# Designing a minibinder for trypsin inhibitor ClTI-1-like

A methionine on a loop marks the binding site of this target, trypsin inhibitor ClTI-1-like from Galeoidea. The site also spans strands and a helix rich in hydrophobic side chains.

Target sequence: MGTVRTAPNYSSDEEPDCDDFPDLPVCPMFTKRVCGTDGMTYINRCNLCLYNWLNSAKVKIRYNGFCTKTRGEDEFY

Starting minibinder, 85 residues: SNEEEGPDPEEEMEAFKNWFNIRMQYMKKEAGGKVDLDVDVDKITSEEELEKAMRDAMKKTGVDLEDQKRQMVAFFRKIMEKMKQ

This is the structural model for those sequences.
Amino acid sequence: MGTVRTAPNYSSDEEPDCDDFPDLPVCPMFTKRVCGTDGMTYINRCNLCLYNWLNSAKVKIRYNGFCTKTRGEDEFY
Amino acid sequence: SNEEEGPDPEEEMEAFKNWFNIRMQYMKKEAGGKVDLDVDVDKITSEEELEKAMRDAMKKTGVDLEDQKRQMVAFFRKIMEKMKQ
């Protein structure tokens, strides 16, 4: 099923709603960064959706803006 | 246009590298995976190297990302300028 050791997402994580971008890989060019549940910063929500599409991944939005430097530990916190 | 960068230049560079890698991955997938796009973004140290890497990838794959290349080069230049401060 999943590759995670524990649940990879928390109830507060936001679904990226990738159905909003039916024209992928065409994305808006504006910058509105989001921090993904994988610890990576994406330039906008569409680009996060593109990553999920390319990698068959399920990254969600942890919060808006750049990720903080608390990365690397995917253990439950 | 805006100056809402906020984070330190190293955080901006990491976000930029993620953006670059996603677009490289897209171009490779669009070309059917048969194109050799073995570009290590960690070794790109100048905007000239960045622009060349994007231009070469677009030529190899036939994927047109000219607008995104221009935006990436501009962002990279600003990040590099901040790192030299």

Every structure here, and every gain, loss or tie, is computed rather than measured. All mutations are in the binder, and each design is built on the best so far, the current lead.

## Arginine 23 to asparagine, glutamine 71 to phenylalanine

Arg23, in helix 1, hydrogen-bonds to the target's Pro25 backbone, while Gln71, in helix 3, rests on target Met29. Does predicted binding rise, fall or hold?

It falls. Phe71 keeps the Met29 contact, but Asn23 only grazes target Asn47, probably too short to replace arginine's bond.

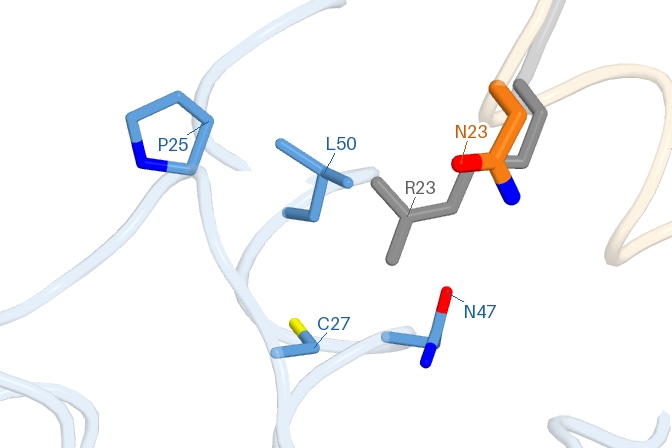
Arginine 23 to asparagine near target Pro25 and Asn47, with old side chains gray, new ones orange and target residues blue. Here and below, any dashes link polar atoms that lie close in one sampled model; a bond that most other predictions lack is treated as absent in the text.

## Glutamate 12 to leucine, glutamine 25 to phenylalanine, glutamine 71 to methionine, phenylalanine 75 to methionine

On the target, Glu12 touches Phe66, Gln25 touches Leu54 and hydrogen-bonds to Asn55, Gln71 meets Met29, and Phe75 brushes Thr31, Arg33 and Ile43. Are these mutations predicted to help?

No, they are very harmful. No reliable complex emerges to explain why, though phenylalanine cannot make Gln25's hydrogen bond.

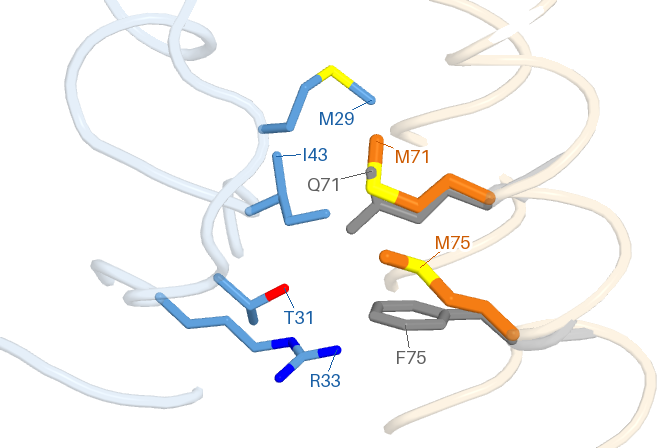
Phenylalanine 75 and glutamine 71 to methionine, overlaid on the earlier pose near target Met29 and Ile43.

## Glutamine 68 to lysine, glutamine 71 to phenylalanine

Both glutamines lie in helix 3 against target Met29. Where does this design stand in predicted binding?

About level with the current lead, which stays. Both replacements still touch Met29, which seems to accept varied partners.

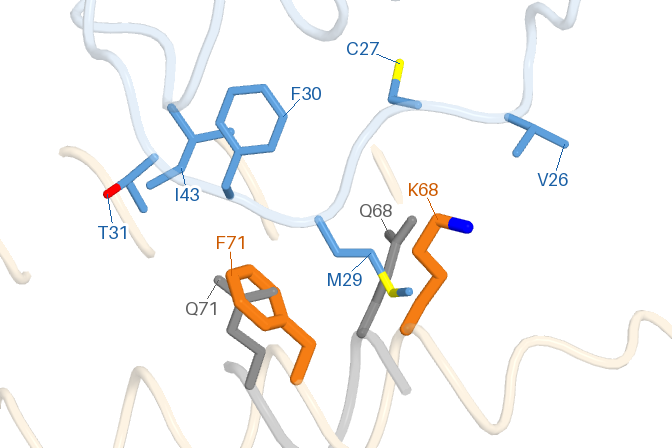
Glutamine 71 to phenylalanine and glutamine 68 to lysine around target Met29.

## Proline 7 to phenylalanine, isoleucine 22 to arginine

Pro7, in a loop, touches target Phe66. Ile22, in helix 1, nestles against the target's Tyr42, Leu50 and Tyr51. Is modelled binding increased, decreased or unchanged?

Greatly decreased, with no dependable pose. Forcing a charge into that hydrophobic patch is a likely cause.

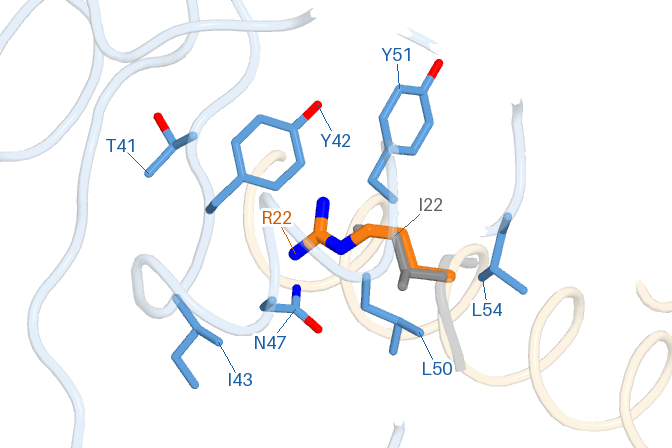
Isoleucine 22 to arginine, overlaid on the earlier pose near target Tyr42, Leu50 and Tyr51.

## Tryptophan 19 to tyrosine, glutamine 71 to phenylalanine

Trp19, in helix 1, contacts target Ile43, and Gln71 contacts target Met29. Can this pair be expected to benefit binding?

Yes, and it becomes the current lead. Tyr19 touches the target's Ile43 and Asn47, while Phe71 spans Met29 and Ile43. Phe71 brings no gain in its earlier pairings, so the smaller ring at 19 may fit better or make room for it.

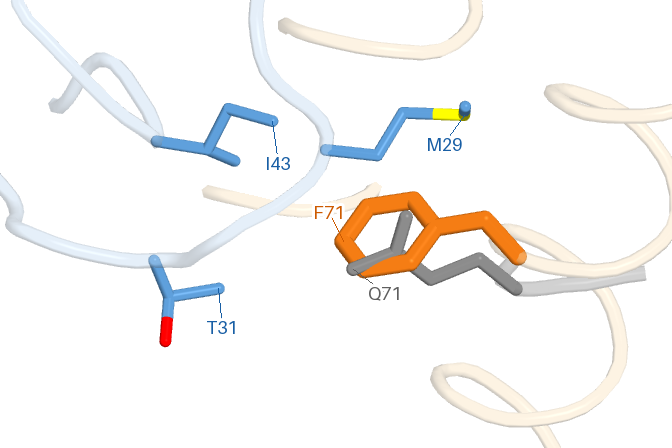
Glutamine 71 to phenylalanine beside target Met29 and Ile43.

## Glutamate 4 to aspartate, proline 7 to valine, phenylalanine 20 to methionine, glutamine 68 to asparagine

Pro7 touches target Phe66 and Gln68 target Met29, while Glu4 and Phe20 make no lasting contact. How does the model place this design?

Ahead, so all four mutations carry forward. Val7 keeps Phe66, Asn68 barely reaches Met29, and the others remain unengaged. These contacts do not explain the gain.

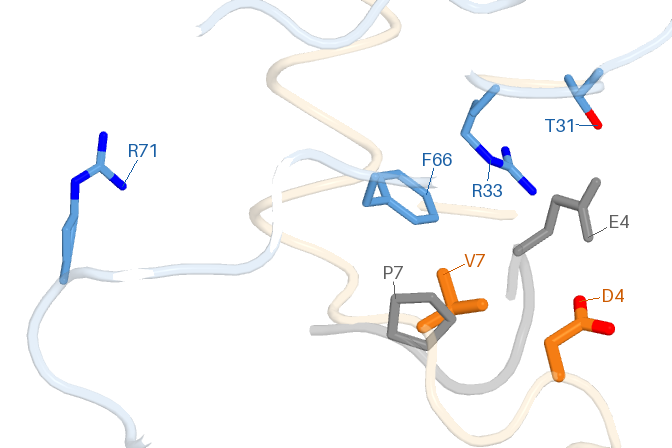
Proline 7 to valine and glutamate 4 to aspartate near target Arg33 and Phe66.

## Asparagine 18 to methionine, tyrosine 19 to leucine, tyrosine 26 to glutamine, phenylalanine 71 to aspartate

Asn18 touches target Met40 and hydrogen-bonds to the Thr41 backbone. Tyr19 meets the target's Ile43 and Asn47, Tyr26 its Pro25, Trp53 and Leu54, and Phe71 its Met29, Phe30 and Ile43. Which way, if any, does predicted binding move?

Sharply down. Met18 gains the target's Tyr42 and Tyr51 but forfeits the bond, Leu19 trades Asn47 for Met29, Gln26 loses Trp53, and Asp71 retains only Met29. Binder Arg23 also loses a bond to target Asn47. Losing aromatic packing and hydrogen bonds together probably outweighs the additions.

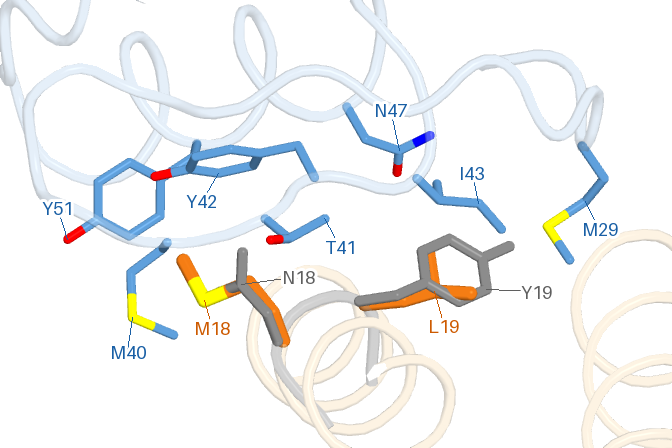
Asparagine 18 to methionine and tyrosine 19 to leucine near target Met40, Thr41 and Ile43.

## Asparagine 2 to leucine, glutamate 49 to glutamine

Neither Asn2, in a loop, nor Glu49, in helix 2, holds the target steadily. Is changing them a predicted benefit?

No, it makes little difference, and the current lead stays. Neither replacement engages the target, which plausibly explains the tie.

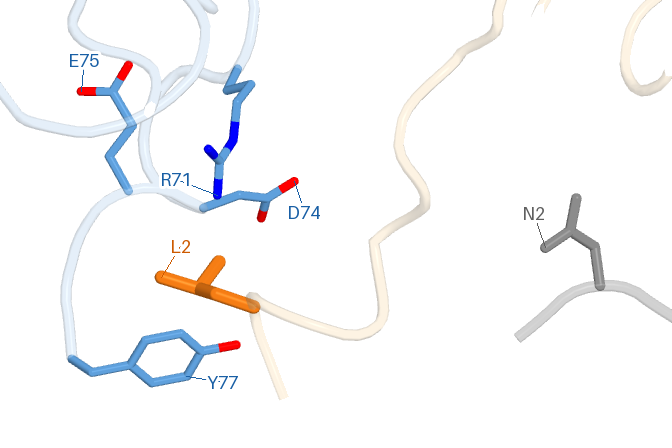
Asparagine 2 to leucine near target Asp74 and Tyr77, with the old binder overlaid on the new pose.

## Alanine 15 to phenylalanine, tyrosine 19 to leucine, tyrosine 26 to phenylalanine, aspartate 67 to serine

On the target, Ala15 touches Thr41 and Asp67 touches Met29, while Tyr19 covers Ile43 and Asn47, and Tyr26 covers Pro25, Trp53 and Leu54. Where does the prediction put this design?

Far behind, without a trustworthy pose. A ring may not fit in alanine's place, although Leu19 is also shared with an earlier steep loss.

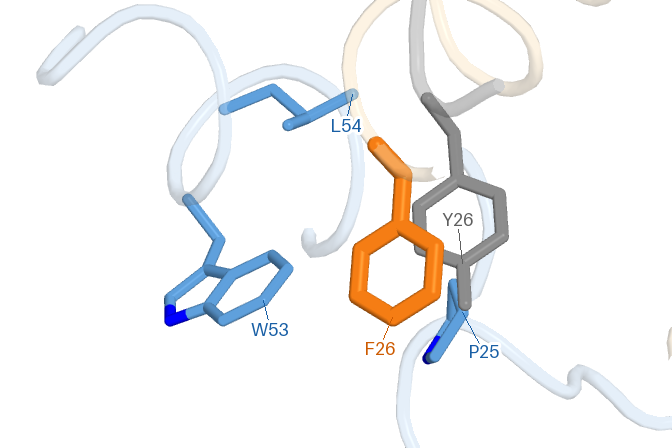
Tyrosine 26 to phenylalanine beside target Pro25, Trp53 and Leu54.

## Glutamate 12 to histidine, asparagine 68 to glutamine

Glu12, in helix 1, lies on target Phe66, and Asn68 skims target Met29. Is computed binding stronger, weaker or the same?

Weaker. His12 keeps Phe66 and hydrogen-bonds to target Arg33, binder Glu3 gains bonds to target Thr31 and Arg33, and Gln68 still only skims Met29. The contacts leave the loss unexplained.

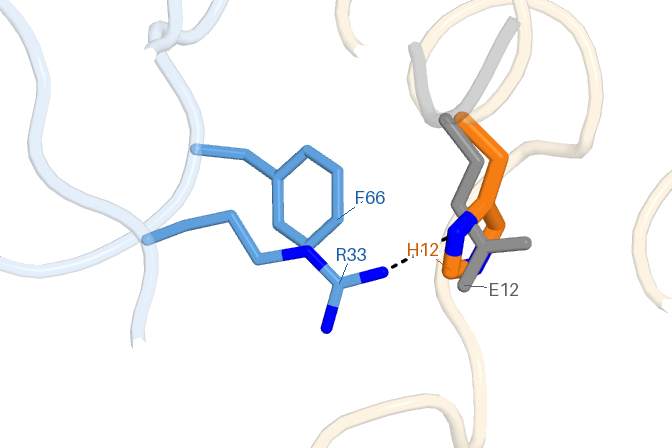
Glutamate 12 to histidine near target Arg33 and Phe66.

## Glutamate 11 to glutamine, glutamate 12 to arginine, arginine 23 to isoleucine, phenylalanine 75 to valine

Both glutamates touch target Phe66. Arg23 bonds to the target's Pro25 backbone and Asn47 and leans on Leu50, while Phe75 meets its Thr31 and Ile43. Should this set help, by prediction?

No, it hurts badly, and no convincing complex forms. Isoleucine cannot make Arg23's bonds, and Arg12 may repel target Arg33.

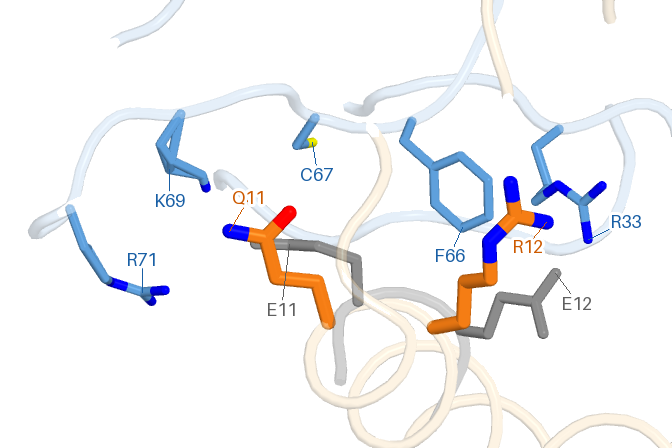
Glutamate 12 to arginine and glutamate 11 to glutamine, overlaid on the earlier pose near target Arg33 and Phe66.

## Serine 1 to glutamine, glutamate 12 to histidine

Ser1 has no stable partner, and Glu12 contacts target Phe66. How does modelled binding compare with the current lead's?

It trails. Gln1 stays free and His12 keeps Phe66, but binder Glu11 loses it. Both His12 designs fall behind, suggesting that glutamate suits this spot better.

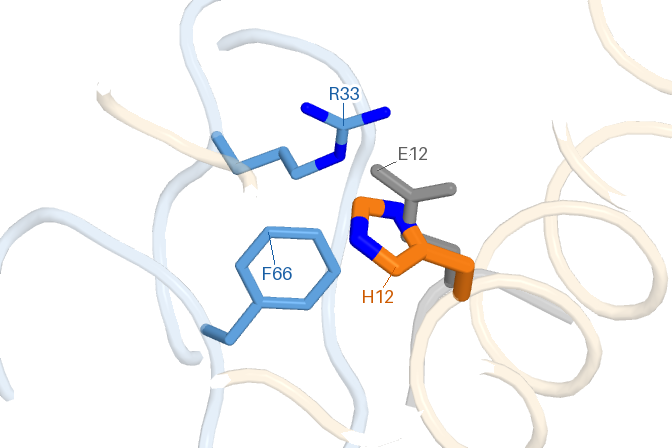
Glutamate 12 to histidine beside target Phe66 and Arg33.

## Valine 7 to tryptophan, tyrosine 26 to leucine

Val7 touches target Phe66, and Tyr26 covers the target's Pro25, Trp53 and Leu54. Does predicted binding go up, go down or stay put?

It goes down. Trp7 leaves Phe66, Leu26 misses Trp53, and binder Arg23 loses its bond to target Asn47. Position 7 may prefer something small, and position 26 a ring's reach.

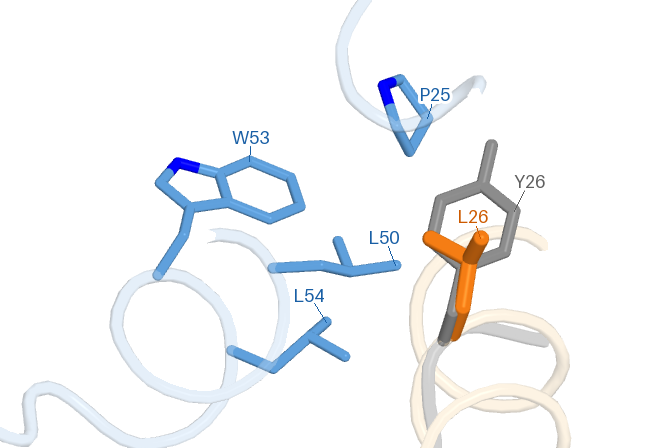
Tyrosine 26 to leucine near target Pro25, Trp53 and Leu54.

## Asparagine 2 to leucine, phenylalanine 75 to methionine

Asn2 makes no steady contact, while Phe75, in helix 3, touches the target's Thr31 and Ile43. Can these mutations count as a predicted benefit?

Yes, and both enter the current lead. Leu2 stays free, Met75 touches only Thr31, and binder Phe71 loses target Ile43, so contacts do not explain the gain. Leu2's earlier tie points tentatively to flexible Met75, though that too appears in a much poorer design.

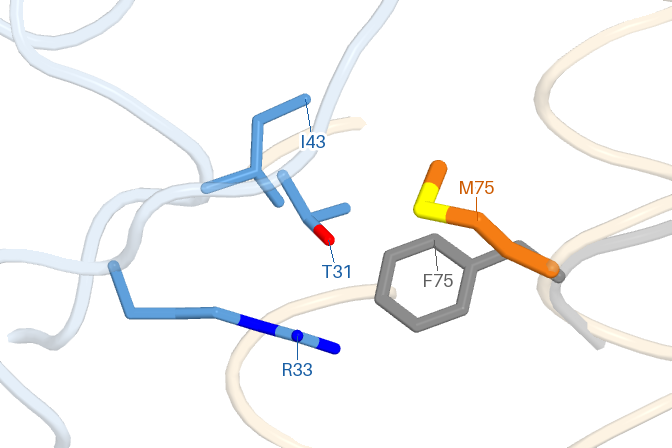
Phenylalanine 75 to methionine near target Thr31 and Ile43.

## Glutamate 12 to aspartate, asparagine 68 to arginine

Glu12 rests on target Phe66, and Asn68 on target Met29. Where does this design fall in predicted binding?

Behind the current lead. Both contacts persist, Asp12 adds a salt bridge to target Arg33, and Arg68 bonds to the target's Cys27 backbone. Binder Arg23 slips off target Leu50, but the cause of the loss is unclear.

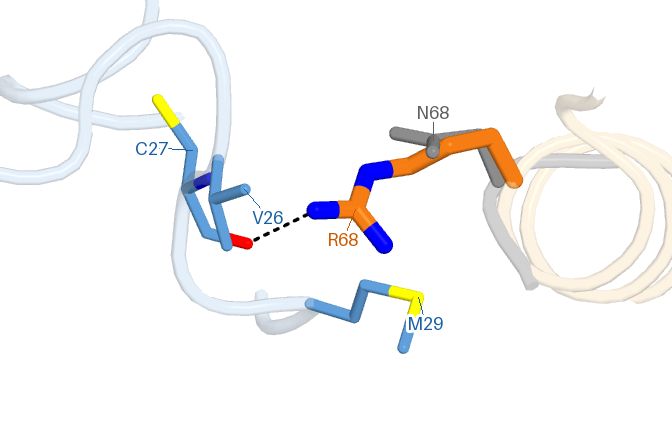
Asparagine 68 to arginine near target Cys27 and Met29.

## Asparagine 18 to tyrosine, phenylalanine 71 to isoleucine

Asn18 touches the target's Met40 and bonds to its Thr41 backbone, while Phe71 covers its Met29 and Phe30. Is expected binding increased, decreased or unchanged?

Heavily decreased, with no reliable pose. Tyrosine may be too bulky to preserve the backbone bond, and Ile71 may contribute.

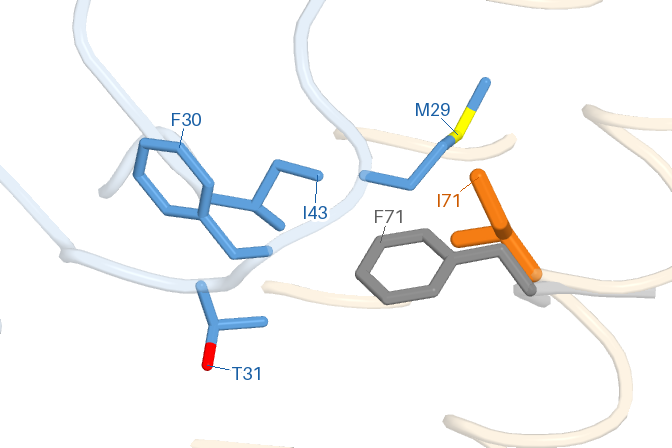
Phenylalanine 71 to isoleucine, overlaid on the earlier pose near target Met29 and Phe30.

## Glutamate 3 to leucine, phenylalanine 71 to arginine

Glu3, in a loop, now touches target Lys32 and holds Arg33 through a salt bridge and a backbone bond. Phe71 covers target Met29 and Phe30. Does the model find these mutations beneficial?

No, strongly detrimental. Leu3 disengages, Arg71 keeps only Met29, and binder Asp4 loses its salt bridge to Arg33. Binder Arg23 also releases target Asn47 and Leu50. Lost charge pairing and lost ring packing probably both matter.

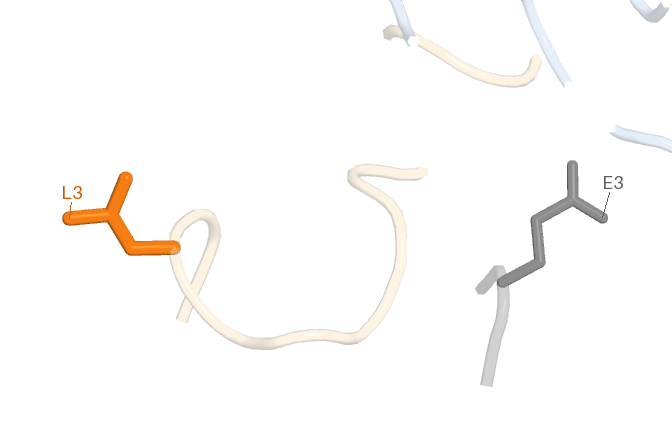
Glutamate 3 to leucine, with the old binder overlaid on the new pose and no target residue close enough to draw.

## What the predictions favor

The best design carries Leu2, Asp4, Val7, Tyr19, Met20, Asn68, Phe71 and Met75. It is predicted to bind far better than the start, with a confidently modelled interface.

Final sequence: SLEDEGVDPEEEMEAFKNYMNIRMQYMKKEAGGKVDLDVDVDKITSEEELEKAMRDAMKKTGVDLEDNKRFMVAMFRKIMEKMKQ

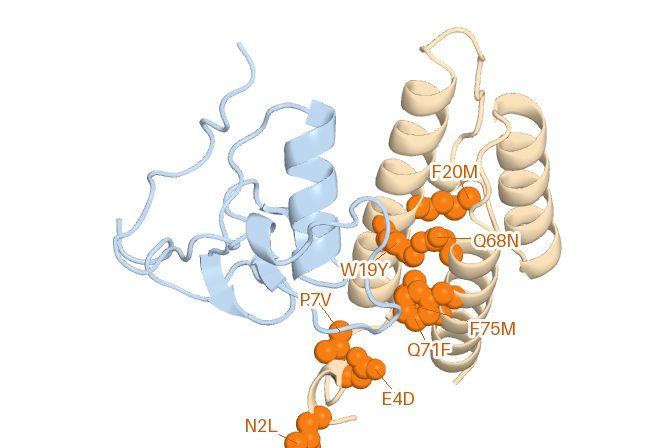
The final complex, with the target pale blue, the binder pale orange and side chains that differ from the start as orange spheres.

Since mutations come in groups, each preference is an inference. In helix 1, the predictions favor hydrophobic Ile22 against the target's Tyr42, Leu50 and Tyr51, small Ala15 against its Thr41, and tyrosines at 19 and 26 against its Ile43 and Trp53, respectively. Binder Asn18, Arg23 and Gln25 supply hydrogen bonds to the target's Thr41, Pro25 and Asn47, and Asn55.

In helix 3, they favor aromatic Phe71 on target Met29 and Phe30, with Met75 on target Thr31. Acidic Glu3 and Asp4 suit target Arg33, while compact Val7 and Glu12 suit target Phe66.

They disfavor charge at binder positions 22 and 71, bulky rings at 7, 15 and 18, and replacing Glu12 or Arg23. Extra polar contacts alone are no guarantee of better predicted binding.